Side-chain changes in a minibinder against a CopG family regulator

The surface this binder covered in the models was a mostly helical stretch of a CopG family transcriptional regulator from the TACK group, with nonpolar side chains along its middle and charged ones toward either end. The binder was an 85-residue helical minibinder.

Target sequence: MASTTVSVKVPKELKEELERYGVDINEVIRRALEEELKRMKLQEAAKMIDEASKILLQIPEEEIIRSIREDRSAR

Starting binder: MTIKEKVLTLLNLVVEAGDAGITESLVESVMELVDDPKEGRIIKKTLKKMKKGLIKMNPGLKDIFNAIFNKAIDAVDVAMAKKSQ

Predicted structure:
């Protein structure tokens, strides 16, 4: 239940026209903020995945396969 | 293709698909990419290791990493089950 208030100053006519069309301005702002945060996190995640991929490419293929084998006691 | 190249190709497919679920197109691509269920298991374990490492490096992105990697893992499962038909 941790929440806070964000306030922005907008031209009066913009607010009045949006309300005339029945727009829920608070919901538009909330959705925009959530989408921007998601976009920023996706960009950061993609960058980290790319960096991890470069590290993965340095590992010899046979080492990856050997490290994944599960049943050494039966054979 | 090496296991490494297949893992990277799979991750690219999932990232480019965005928020879409596991589509028939994705499943068909994974069926072509992964040779058999044994290779599929190796690919999935590699993905799990990568995911754990990335979450350790940045826990604030845990949900994003889970979404990408779990979708990749699930797509392998769906594709391999389909191949065994």
């Amino acid at each position: 239940m941790a929440s806070t208030t964000v306030s922005v100053k907008v031209p009066k006519e913009l607010k009045e026209e949006l309300e005339r069309y029945g727009v829920d301005i608070n919901e538009v702002i909330r959705r925009a903020l959530e989408e921007e945060l998601k976009r920023m996190k996706l960009q950061e995640a993609a960058k980290m995945i790319d960096e991890a991929s470069k590290i993965l490419l340095q590992i010899p293929e046979e080492e990856i396969i050997r490290s994944i084998r599960e049943d050494r006691s039966a054979r | 293709m090496t296991i490494k190249e297949k893992v990277l190709t799979l991750l690219n497919l999932v990232v480019e698909a965005g928020d879409a679920g596991i589509t028939e197109s994705l499943v068909e691509s994974v069926m072509e990419l992964v040779d058999d269920p044994k290779e599929g298991r190796i690919i999935k374990k590699t993905l799990k290791k990568m995911k754990k490492g990335l979450i350790k490096m940045n826990p604030g992105l845990k949900d994003i990493f889970n979404a990408i990697f779990n979708k990749a893992i699930d797509a392998v499962d769906v594709a391999m089950a389909k191949k065994s038909q």

Nothing here was measured: the structures were predicted, and each effect reflects a computed assessment of the interface. Every round was compared with the incumbent, the best design up to that point, and all mutations were in the binder.

1. I42V shortened a helix 3 residue that rested on target I68. The way I read the prediction, it was a non-event for binding, and the incumbent stayed. Valine still reached I68, so the missing methyl group probably mattered little.

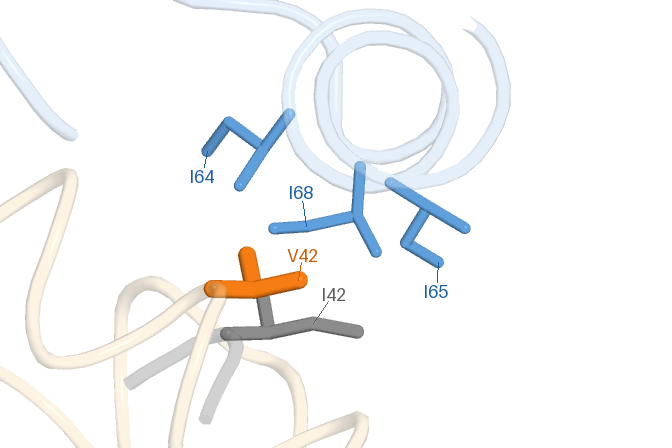
I42V beside target I64, I65 and I68, with the old side chain gray, the new one orange and target residues blue. These views use one predicted model apiece and draw its polar contacts as dashes; the discussion ignores those that don't recur across predictions.

2. I3R and I64F came together. Binder I3, in helix 1, had touched target E61 and I65, while binder I64, in helix 4, lay against target L42 and A45. For this variant, predicted affinity declined sharply. No reliable pose emerged, and either the added charge or the added bulk could have been responsible.

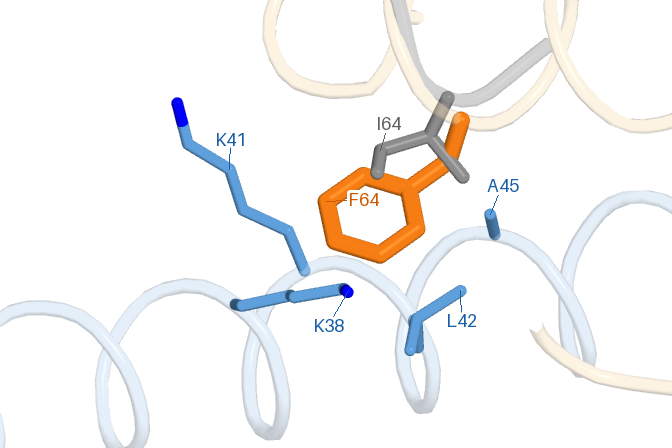
I64F, laid onto the earlier design's pose, near target K38, K41, L42 and A45.

3. I68V trimmed a helix 4 residue that contacted target I49. Status of I68V: predicted affinity diminished versus the incumbent. The binder's placement became uncertain; I suspect valine was too short to cover that nonpolar spot.

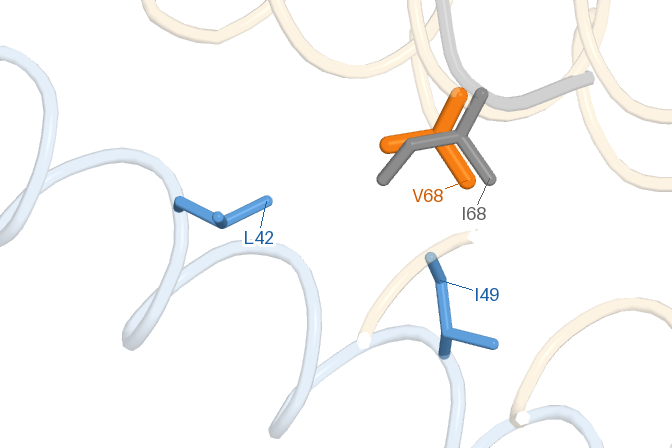
I68V with target L42 and I49.

4. K4R replaced a helix 1 lysine that lay across target L56, L57 and I64 and hydrogen-bonded to the backbone of target L57 and I59. The mutation seemed to diminish modelled affinity. There was no dependable pose to inspect, but with the charge unchanged, arginine's larger tip was a plausible culprit.

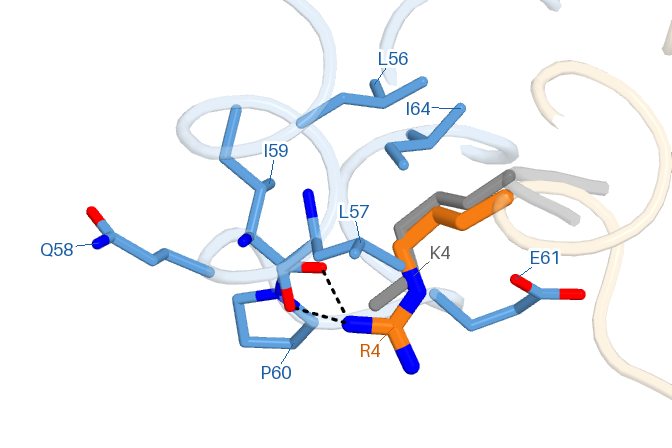
K4R among target L56, L57, I59, E61 and I64.

5. L54Y put an aromatic ring in helix 3, where leucine had nestled against target M48 and A52. As I see it, this was a large predicted loss for binding. The complex could not be modelled with confidence, perhaps because tyrosine did not fit leucine's space.

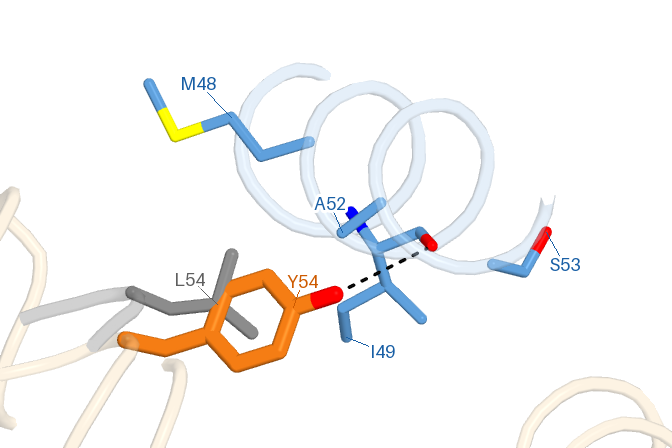
L54Y facing target M48, I49, A52 and S53.

6. L54Q offered the same neighbours, target M48 and A52, a polar amide in place of leucine. For the L54Q variant, computed affinity declined. The pose was again unresolved, though an amide would likely have lacked hydrogen-bond partners on this greasy patch.

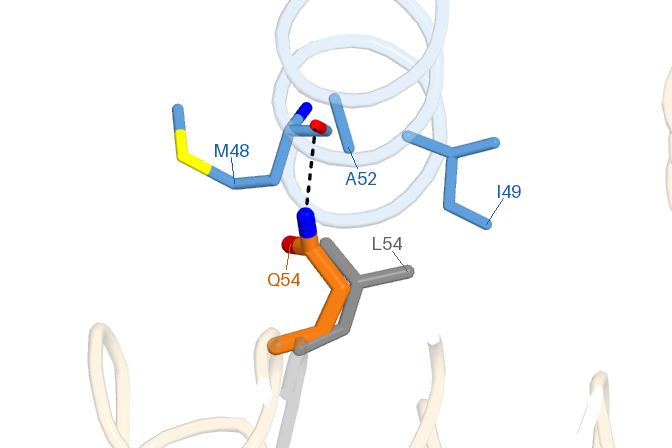
L54Q facing target M48, I49 and A52.

7. K4L exchanged the lysine over target L56, L57 and I64 for a purely nonpolar side chain. Status of K4L: predicted affinity retained, with no change of incumbent. Leucine kept those packing partners without the hydrogen bonds, suggesting that lysine's polar interactions were dispensable.

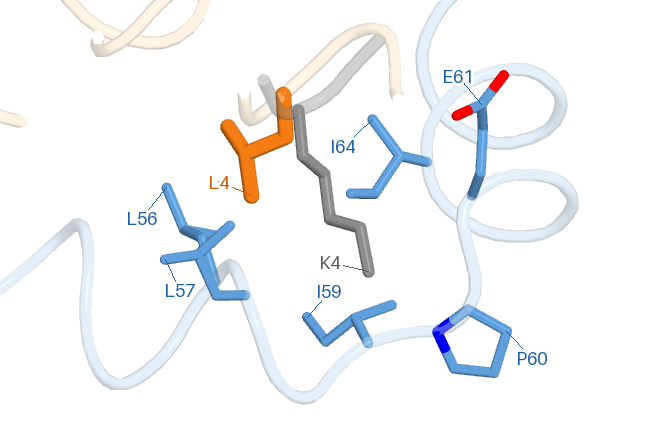
K4L among target L56, L57, I59, E61 and I64.

8. T2K changed a loop residue next to target E61, and F65V removed a helix 4 ring that covered target A45, M48 and I49. The pair seemed to diminish predicted affinity. No trustworthy pose came back. A gap left by the ring was my guess, but neither mutation was tested alone.

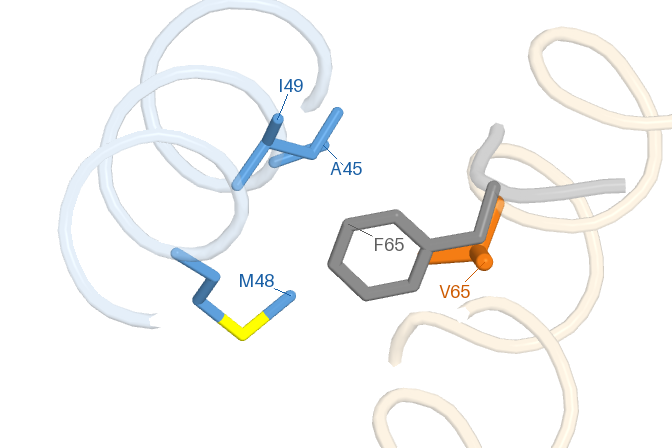
F65V over target A45, M48 and I49.

9. I42W placed a broad indole ring where isoleucine had touched target I68. To my eye, this was a gain for predicted binding, and it became the incumbent. W42 reached target I64 as well as I68, while binder R41 gained a salt bridge to target D71 and a hydrogen bond to the backbone of target A74. Wider nonpolar coverage probably helped, something valine could not have supplied.

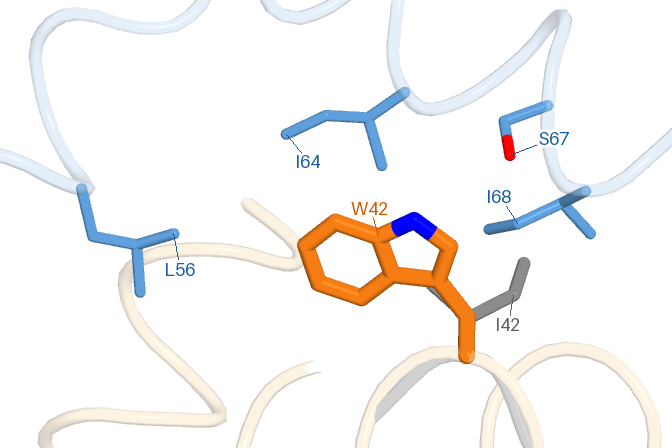
I42W, with the old binder laid onto the new pose, near target L56, I64, S67 and I68.

10. L54I moved the branch point of a side chain that now contacted target M48, I49 and A52. For this variant, predicted affinity fell steeply. No convincing pose remained. Since the two residues are equal in size and similarly nonpolar, shape or isoleucine's lower helix preference seemed the likely cause.

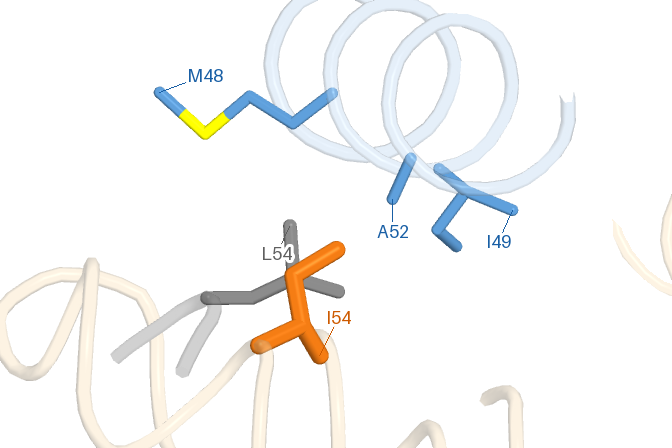
L54I against target M48, I49 and A52.

11. L8T and V15L both altered helix 1, where L8 had touched target S53 and L57 and V15 had made no consistent contact. Status of the pair: predicted affinity improved over the incumbent, and both were carried forward. T8 kept only S53, L15 reached target A46, and binder K49 gained a hydrogen bond to target S67. Leucine's extra reach may have helped, as may a polar neighbour for the serine, but the credit could not be divided.

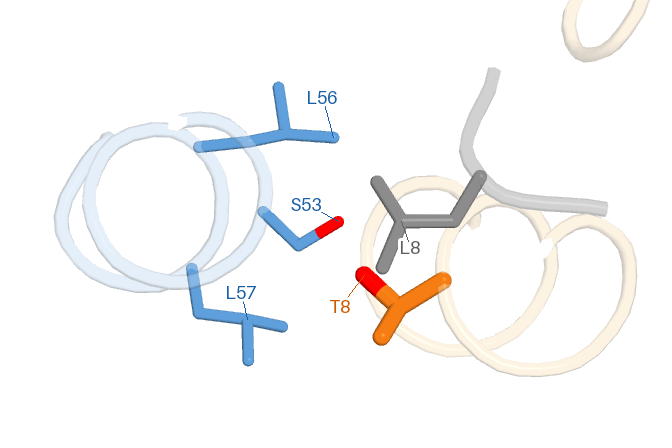
L8T beside target S53, L56 and L57.

12. L11Y enlarged a helix 1 residue resting on target I49, while F65V again took the ring off target A45, M48 and I49. Together they seemed to diminish modelled affinity severely. The binder could not be placed reliably, possibly because both changes disturbed the packing around I49.

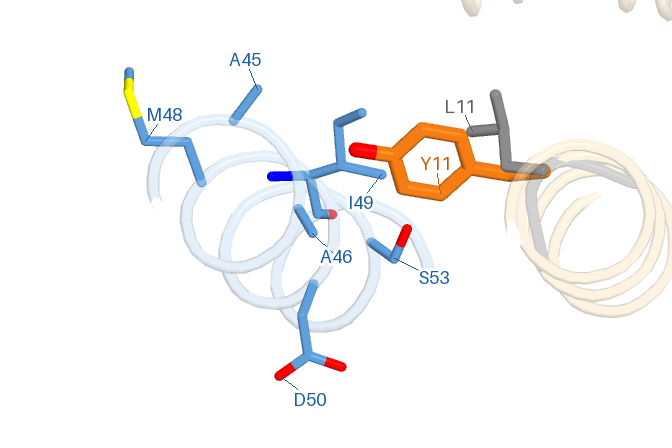
L11Y, laid onto the earlier design's pose, near target A46, I49, D50 and S53.

13. L54F set a phenyl ring in leucine's place against target M48, I49 and A52. The way I see it, L54F was a heavy loss for predicted binding. The pose was uncertain, but the resemblance to tyrosine's result pointed to the ring itself more than the hydroxyl.

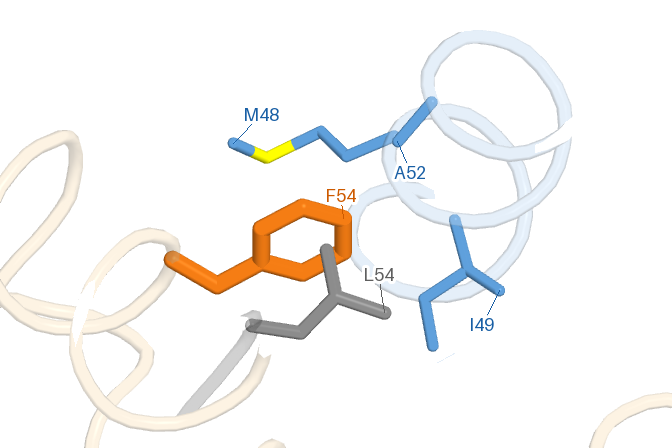
L54F against target M48, I49 and A52.

14. L61N swapped out a loop leucine that lay along target K41, E44 and A45. For the L61N variant, computed affinity dropped a long way. Asparagine only grazed K41 and E44. Those charged residues have nonpolar stems, and leucine had probably covered them in a way a small amide could not.

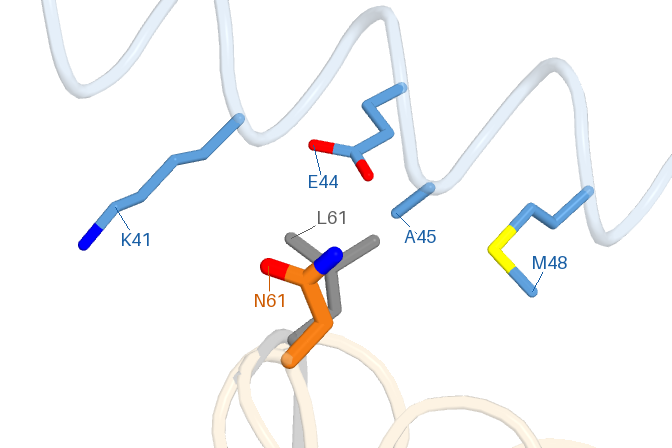
L61N near target K41, E44, A45 and M48.

15. L54M and F65L changed two residues that shared target M48 and I49, with L54 also touching target A52 and F65 touching target A45. Status of the pair: predicted affinity diminished versus the incumbent. M54 kept M48 and I49, but L65 reached only A45, and binder M57 and I64 slipped off target M48 and A45 respectively. The whole cluster appeared to loosen, though either mutation could have been to blame.

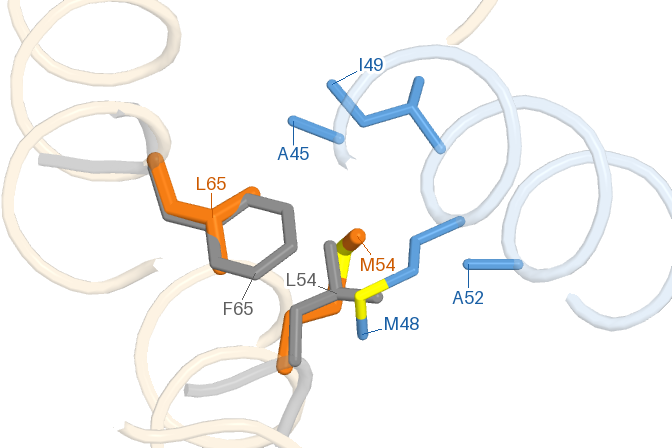
L54M and F65L with target A45, M48, I49 and A52.

16. K4A left just a methyl group where lysine had spanned target L56, L57 and I64 and hydrogen-bonded to the target backbone. It seemed to enhance predicted affinity, and the variant became the incumbent. Alanine still touched L56 and L57 but made none of the hydrogen bonds, so the contacts alone did not explain the gain. Since leucine had removed the charge without benefit in an earlier design, alanine's small size or strong helix preference may have been what counted.

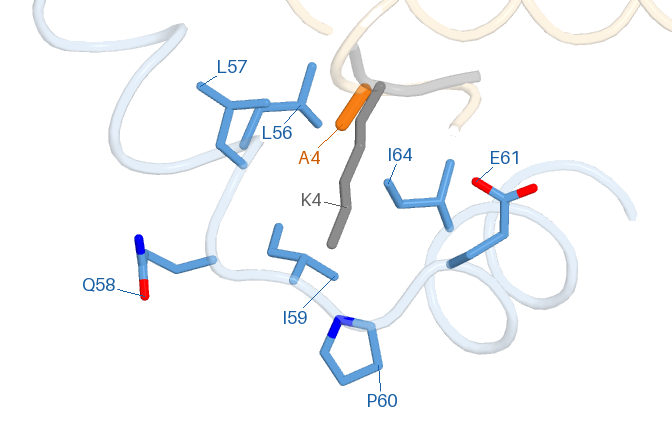
K4A among target L56, L57, I59, E61 and I64.

17. A67E added a negative charge at a helix 4 position with no consistent target contact. As I read the prediction, it was a non-event for binding, and it was not carried forward. E67 formed a salt bridge with target K38, which binder I64 now touched too. The attraction may only have repaid the cost of pulling water away from both charges.

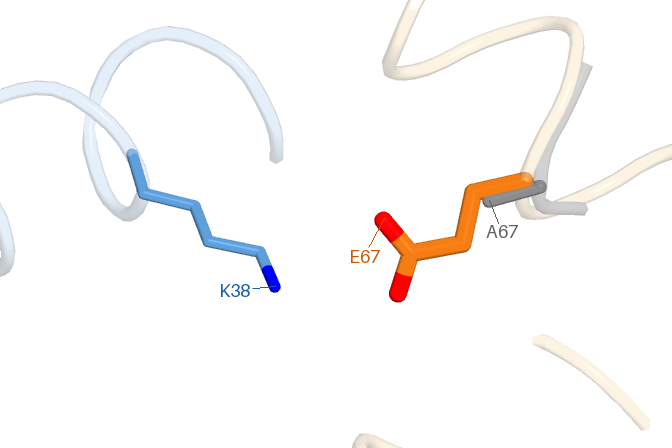
A67E beside target K38.

The best design overall came from round 16 and carried K4A, L8T, V15L and I42W. Its predicted binding was far better than that of the start, and its interface was modelled with confidence.

Final binder: MTIAEKVTTLLNLVLEAGDAGITESLVESVMELVDDPKEGRWIKKTLKKMKKGLIKMNPGLKDIFNAIFNKAIDAVDVAMAKKSQ

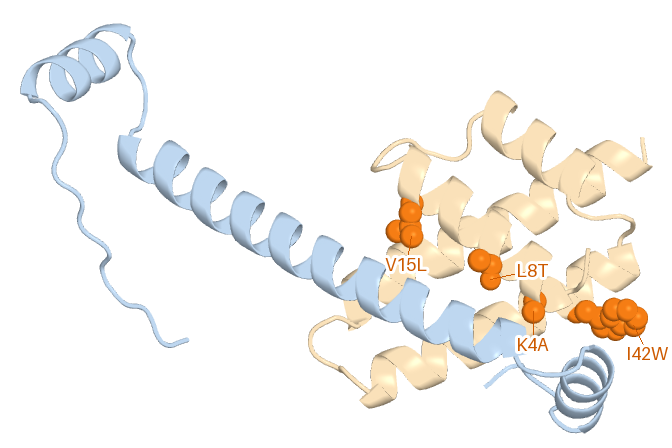
The whole final complex, with the target pale blue, the binder pale orange and the side chains that differ from the start as orange spheres.

For a binder to this target, the predictions favored closely fitted nonpolar side chains over target A45, M48 and I49. Binder position 54 wanted leucine: aromatic rings and isoleucine were very costly, and glutamine also lost ground. Leucine at 61 did far better than asparagine, and isoleucine at 68 beat valine. I would also keep binder I3, L11, I64 and F65, although these were only ever changed alongside another mutation.

Toward the other end of the site, the predictions favored a large aromatic at binder position 42, against target I68, and a small alanine at position 4, beside target L56 and L57, where arginine was unfavorable. Threonine at 8 and leucine at 15 were favored as a pair, while an extra salt bridge to target K38 made little difference. The main things to avoid were shrinking, crowding or adding polarity to the nonpolar cluster around target M48 and I49.